# Substitutions in a minibinder against an ArsR family regulator

A single tryptophan stood among the leucines, valines and charged residues of the mostly helical binding site on the target, a DNA-binding ArsR family transcriptional regulator from Pseudonocardiaceae. Every structure and binding effect described here was computed rather than measured.

Target sequence: MNRPRIVRNLGDLDVVFGALAHPTRREIVLVLHDRGGEVTAGDLAARFEQSWPTTTRHLTVLVDSGLVTVRKSGRERLYRLDRDKLVGGLGLWLHKVEIGVVDHRRRESGQ

Starting binder, 65 residues: SMRETFKELLKLIYDLFENGIGDPSEIFRLLIAIYRIAKAINDPELIEAAEDYIKEFEEEVKKRQ

Structure prediction before any mutation:
Amino acid sequence: MNRPRIVRNLGDLDVVFGALAHPTRREIVLVLHDRGGEVTAGDLAARFEQSWPTTTRHLTVLVDSGLVTVRKSGRERLYRLDRDKLVGGLGLWLHKVEIGVVDHRRRESGQ
Amino acid sequence: SMRETFKELLKLIYDLFENGIGDPSEIFRLLIAIYRIAKAINDPELIEAAEDYIKEFEEEVKKRQ
Repeated sequence: MNRPRIVRNLGDLDVVFGALAHPTRREIVLVLHDRGGEVTAGDLAARFEQSWPTTTRHLTVLVDSGLVTVRKSGRERLYRLDRDKLVGGLGLWLHKVEIGVVDHRRRESGQ
Repeated sequence: SMRETFKELLKLIYDLFENGIGDPSEIFRLLIAIYRIAKAINDPELIEAAEDYIKEFEEEVKKRQ
């Protein structure tokens, strides 16, 4: 087991949390789920009545986090939600936060 | 703020559940994790928010039976 790489992978999951901190990005995730499959940035922008530059910035953050994948098809970029990464990343991150908080509280309370 | 971030996460997790992402046991564990964090940091507003989402989750699961 390569412990430094595993620690880095858990740290990379903290990036998932940051990506979902913005309400628009959360809405994009839900639209991608609802549509299923692949969606263009134009279709997303139209659904949110947001500008192309704003939508593209949010999609870039989501892609960089690994929550969304992108591929080119002709002139279009197609975006897809990685459902397992979303649920798994939140679960691992929240578990780690819970352990840290509980451990701190035990020392504080003398337990 | 940490409280507002976790409150937004509660909303997201429940929205994912309503849209069929994650099975009910996975969703429940996520909600419980935030509840336990809220209790551990002794944040009454976050505790109440987590309790409200857990109650709604449990009611929705019962309706699906």

The binder met the site with two helices and the loop between them. Each trial was made from, and compared with, the best design so far, called the template.

## Trial 1: I13Y

In the prediction, I13Y rendered the binder less sticky toward the target. Ile13, in the binder's first helix, had only grazed target Leu94, and the tyrosine variant could not be placed reliably. The larger, more polar side chain may have fitted poorly there.

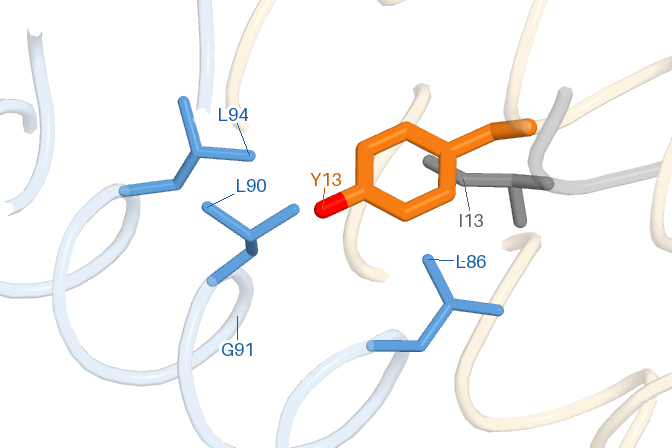
I13Y, with the old side chain in gray, the new one in orange and target Leu86, Leu90, Gly91 and Leu94 in blue. Throughout, dashed lines are the polar contacts of just the one model drawn; the text goes by what most predictions agree on, which may be fewer bonds.

## Trial 2: L16Q

When L16Q was put into the binder, predicted affinity fell sharply. Leu16, also in the first helix, had rested against target Leu86, whereas glutamine gave no dependable binding arrangement. Burying a polar amide against a leucine was probably costly.

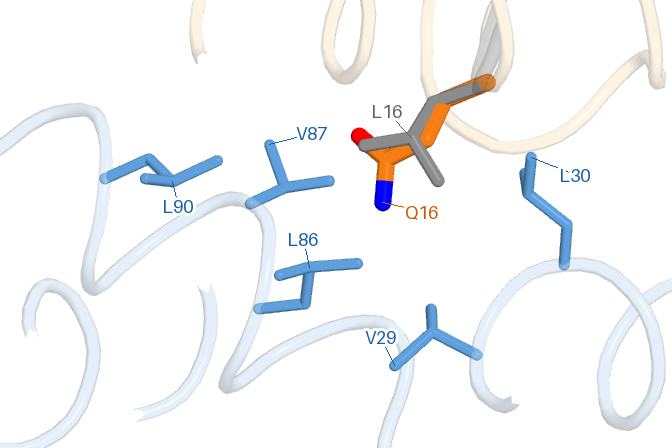
L16Q, overlaid on the template's pose near target Val29, Leu30, Leu86, Val87 and Leu90.

## Trial 3: L9S

The model said L9S weakened the interface. Binder Leu9 had held the first helix against target Phe17, and with serine the binder's position became uncertain. A small hydroxyl side chain probably could not cover that aromatic ring.

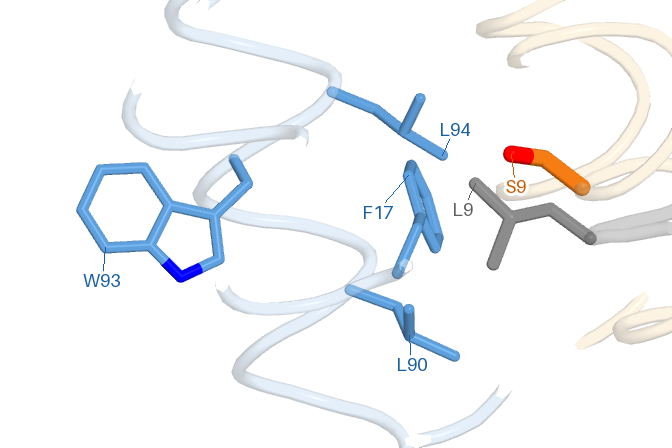
L9S beside target Phe17, Leu90, Trp93 and Leu94.

## Trial 4: L16V and I37P

As modelled, L16V with I37P made the binder far less sticky. Binder Leu16 had touched target Leu86, and Ile37, in the second helix, had touched target Val97 and Glu98. No convincing complex emerged. Valine has less reach than leucine and proline disrupts helices, so either could have been responsible.

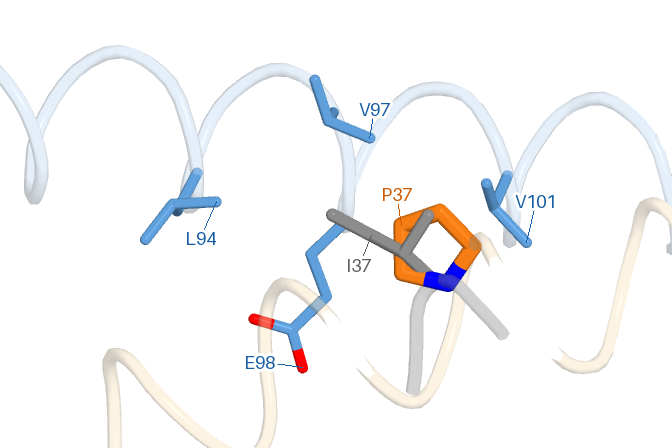
I37P beside target Leu94, Val97, Glu98 and Val101.

## Trial 5: N19H and D23T

With N19H and D23T in the binder, predicted affinity rose. His19, at the end of the first helix, kept the backbone hydrogen bond that Asn19 had made with target His33. At loop position 23, neither aspartate nor threonine touched the target consistently. These contacts did not explain the gain, and both substitutions entered the template together.

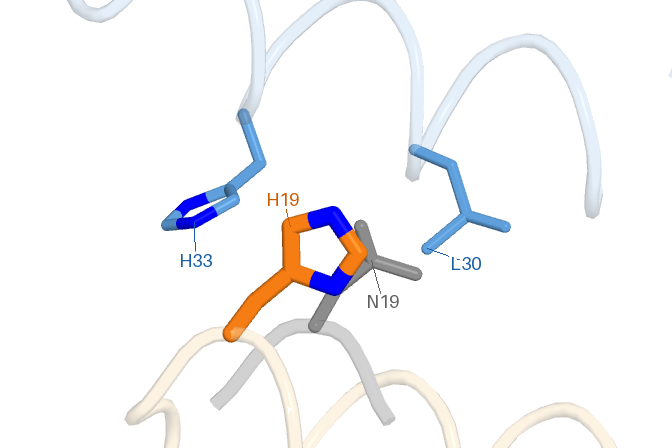
N19H beside target Leu30 and His33.

## Trial 6: T5D

According to the model, T5D left the interface intact. Thr5, early in the first helix, had no persistent target contact in this template, and neither did Asp5. The substitution was not kept.

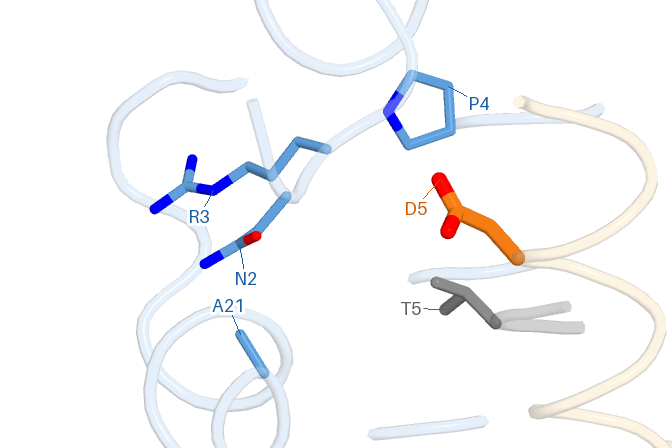
T5D near target Asn2, Arg3, Pro4 and Ala21.

## Trial 7: I37F

In the calculation, I37F rendered the binder much less sticky. Binder Ile37 had lain against target Val97 and Glu98, but the phenylalanine variant had no trustworthy placement. Hydrophobicity alone seemed insufficient, perhaps because the rigid ring needed more room.

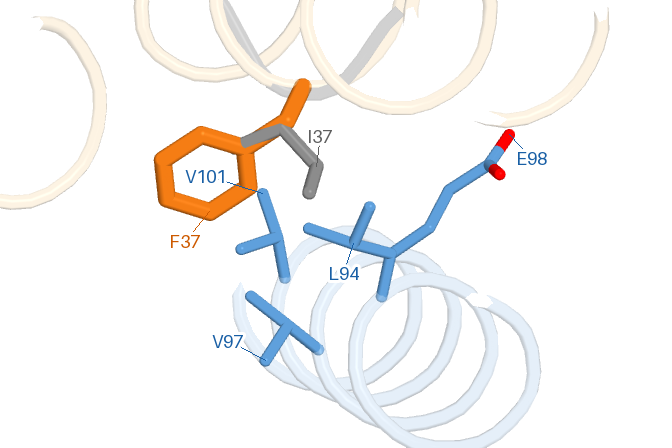
I37F, overlaid on the template's pose near target Leu94, Val97, Glu98 and Val101.

## Trial 8: L16V

When L16V went in alone, predicted affinity dropped steeply. Leucine had reached target Leu86, while the shorter, beta-branched valine yielded no reliable complex. This substitution could therefore have sufficed for the loss in trial 4, leaving the proline's own effect unknown.

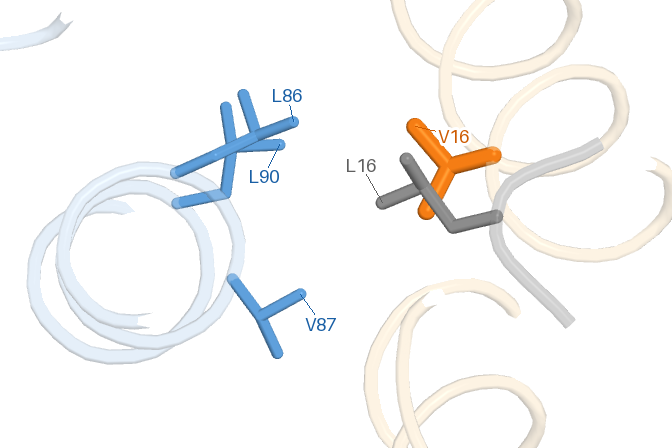
L16V beside target Leu86, Val87 and Leu90.

## Trial 9: L16M

The model said L16M strengthened the interface. Binder Met16 kept leucine's contact with target Leu86 and also reached target Leu90. Taken with glutamine and valine, this suggested that the position needed both length and nonpolar character. Met16 joined the template.

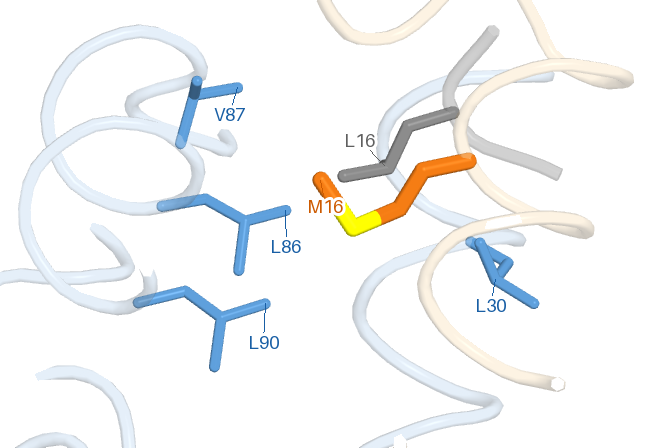
L16M beside target Leu30, Leu86, Val87 and Leu90.

## Trial 10: L12F

In the prediction, L12F made the binder far stickier. In the template's first helix, Leu12 had leaned only on target Arg26. Phe12 kept that contact and added target Leu20, Val29, Leu30 and Leu86, although binder Phe6 lost touch with target Val97. The ring appeared to fill a hydrophobic pocket that leucine had left partly empty. Phe12 was carried forward.

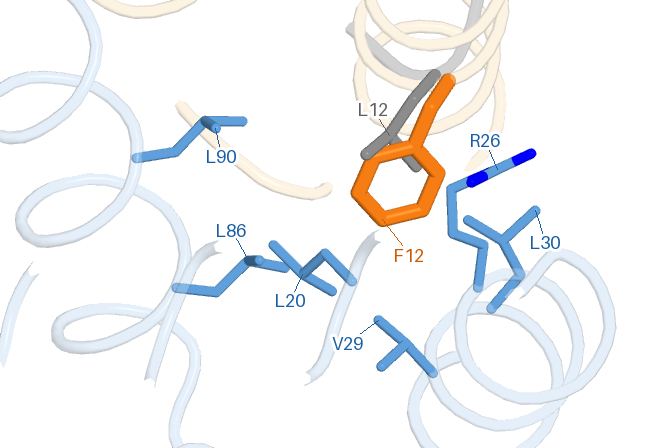
L12F among target Leu20, Arg26, Val29, Leu30, Leu86 and Leu90.

## Trial 11: L30D

When L30D was put into the binder's second helix, predicted affinity held. Binder Leu30 had touched target Leu90, while Asp30 touched target Leu94, which binder Ala33 and Ile37 no longer reached. Binder Phe12 gained target Leu90, and binder Arg36 formed a salt bridge with target Glu98. Those gains may have offset the cost of a charge among leucines. The template kept its leucine.

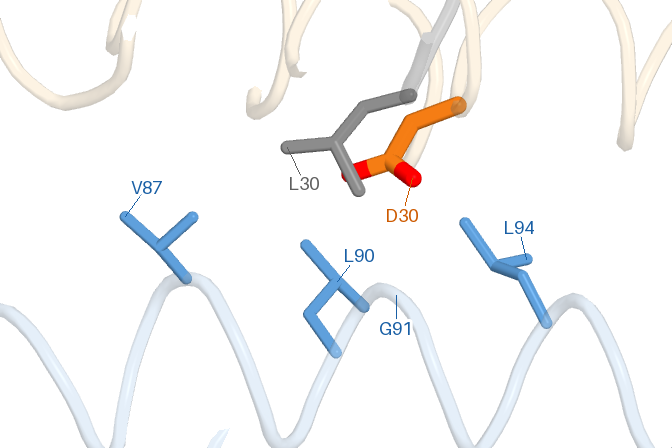
L30D beside target Val87, Leu90, Gly91 and Leu94.

## Trial 12: F12Y

The model indicated that F12Y weakened the interface. Tyr12 hydrogen-bonded to the backbone of target Arg26 and still touched target Arg26 and Leu30, but lost Leu20, Val29 and Leu86. Binder Met16 and Ile21 gained contacts with target Leu90 and Leu30, respectively, as binder Ile13 and Asp15 lost them. The hydrogen bond apparently did not repay the poorer fit of the ring.

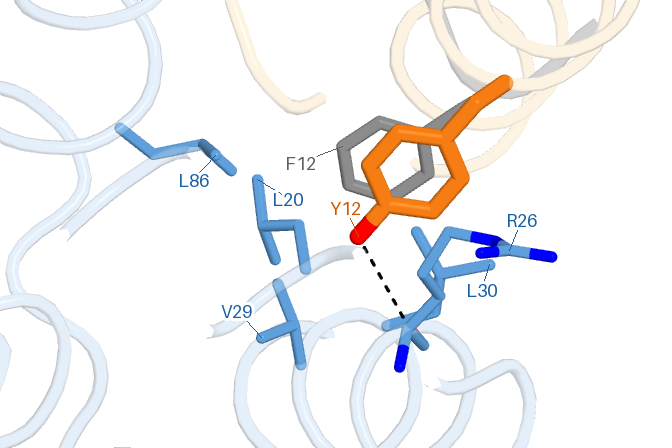
F12Y among target Leu20, Arg26, Val29, Leu30 and Leu86.

## Trial 13: F12V and I37L

As computed, F12V with I37L left the binder far less sticky. Val12 retained only target Leu20 from the pocket, and Leu37 kept target Val97 but lost Leu94 and Glu98. Among other shifts, binder His19 lost a hydrogen bond to target Asp34, while binder Arg36 gained a salt bridge to target Glu98. The emptied pocket was a plausible cause, but neither substitution was tested alone.

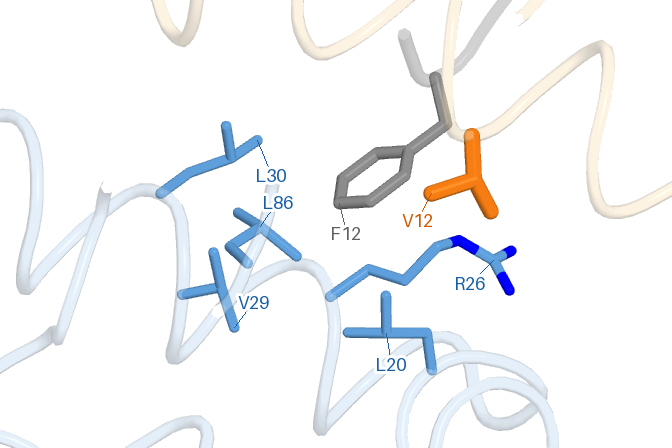
F12V among target Leu20, Arg26, Val29, Leu30 and Leu86.

## Trial 14: E8P

With E8P in the first helix, predicted affinity stayed about level. Binder Glu8 had formed a salt bridge with target Arg26, which Pro8 only brushed, and binder Phe6 regained target Val97. The salt bridge seemed dispensable, but the template was unchanged.

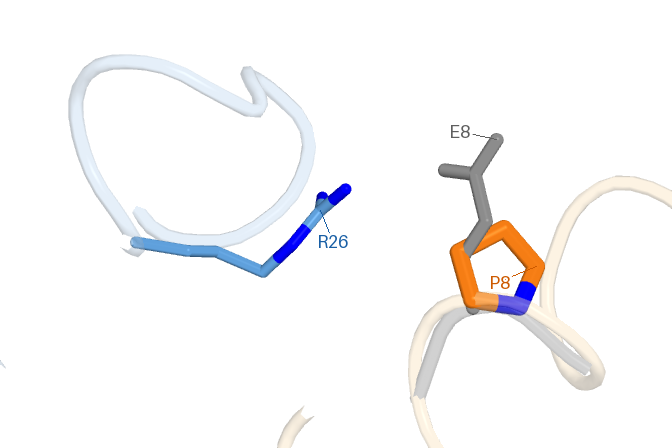
E8P beside target Arg26.

## Trial 15: E26D

The model said E26D preserved the interface. Glu26, in the binder's second helix, had sat against target Val87, and the shorter Asp26 did likewise, suggesting that the extra length mattered little. Glu26 stayed.

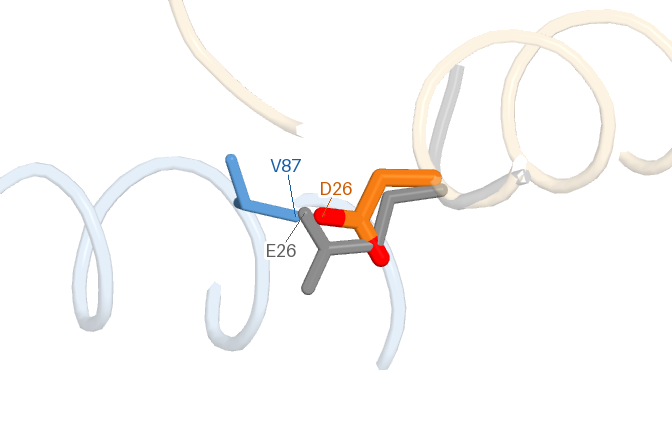
E26D beside target Val87.

## Trial 16: N42Y

In the prediction, N42Y rendered the binder no more or less sticky. Asn42, in a binder loop, had scarcely reached target Arg105, whereas Tyr42 lay against it and formed a hydrogen bond. Competition from water may have limited the value of these peripheral contacts. The substitution was not adopted.

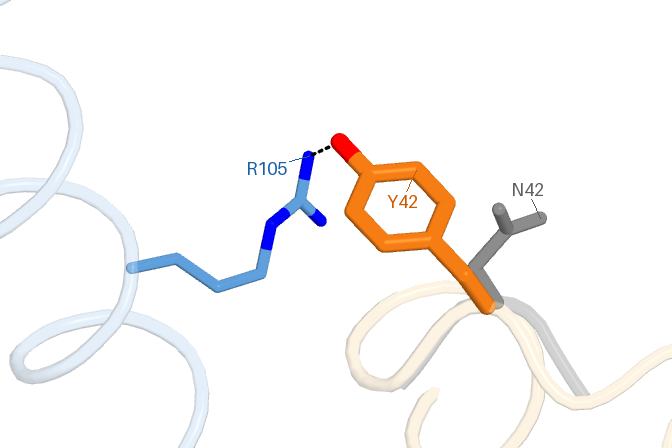
N42Y beside target Arg105.

## Trial 17: F6L and L30W

When F6L and L30W were put into the binder, predicted affinity fell. In the first helix, Phe6 had touched target Trp93 and Leu94, and Leu6 kept only Trp93. Binder Trp30 kept leucine's contact with target Leu90 and added Val87, Gly91 and Leu94. However, binder Phe12, Glu26 and Ala33 lost target Val29, Val87 and Leu94, respectively. Either the smaller residue at position 6 or crowding by the new indole could have caused the decline.

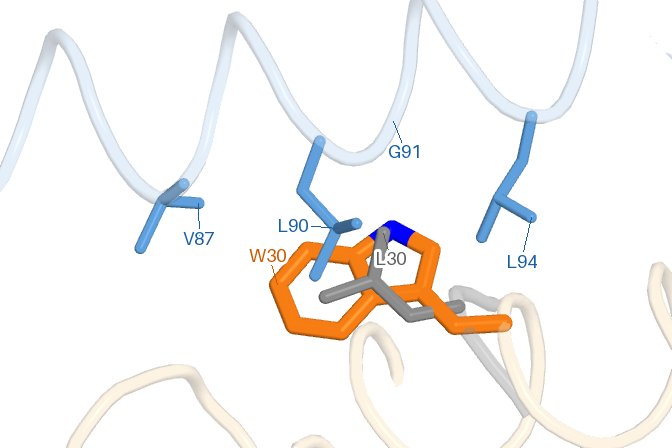
L30W beside target Val87, Leu90, Gly91 and Leu94.

## The final design

The best design was the template from trial 10, carrying L12F, L16M, N19H and D23T. It had a confidently modelled interface and was predicted to bind far better than the starting binder.

Final sequence: SMRETFKELLKFIYDMFEHGIGTPSEIFRLLIAIYRIAKAINDPELIEAAEDYIKEFEEEVKKRQ

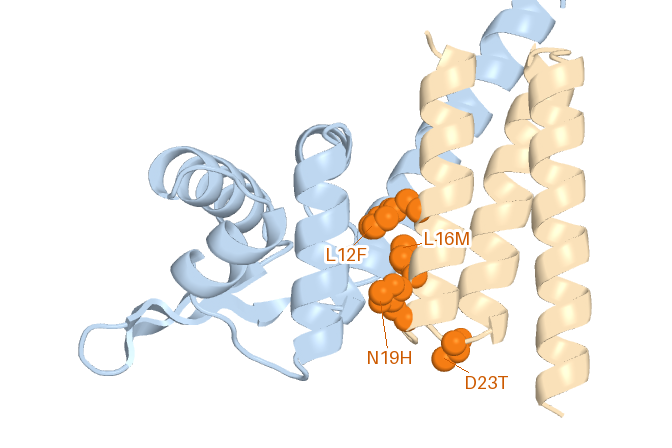
The whole final complex, with the target in pale blue, the binder in pale orange and the side chains changed from the start as orange spheres.

## What this target wanted from a binder

The predictions favored well-fitted nonpolar side chains on the binder's first helix. Phenylalanine did best at position 12, among target Leu20, Arg26, Val29, Leu30 and Leu86, as did methionine at 16, against target Leu86. They also favored keeping leucine at 9, against target Phe17, and isoleucine at 13 and at 37, the latter facing target Leu94, Val97 and Glu98. Binder His19 and Thr23 were supported only as a pair.

The predictions argued against serine at 9, tyrosine at 12 or 13, glutamine or valine at 16, and phenylalanine at 37. The single substitutions at binder positions 5, 8, 26, 30 and 42 made little difference. Overall, the predictions favored matching the shape of the hydrophobic surface over adding hydrogen bonds.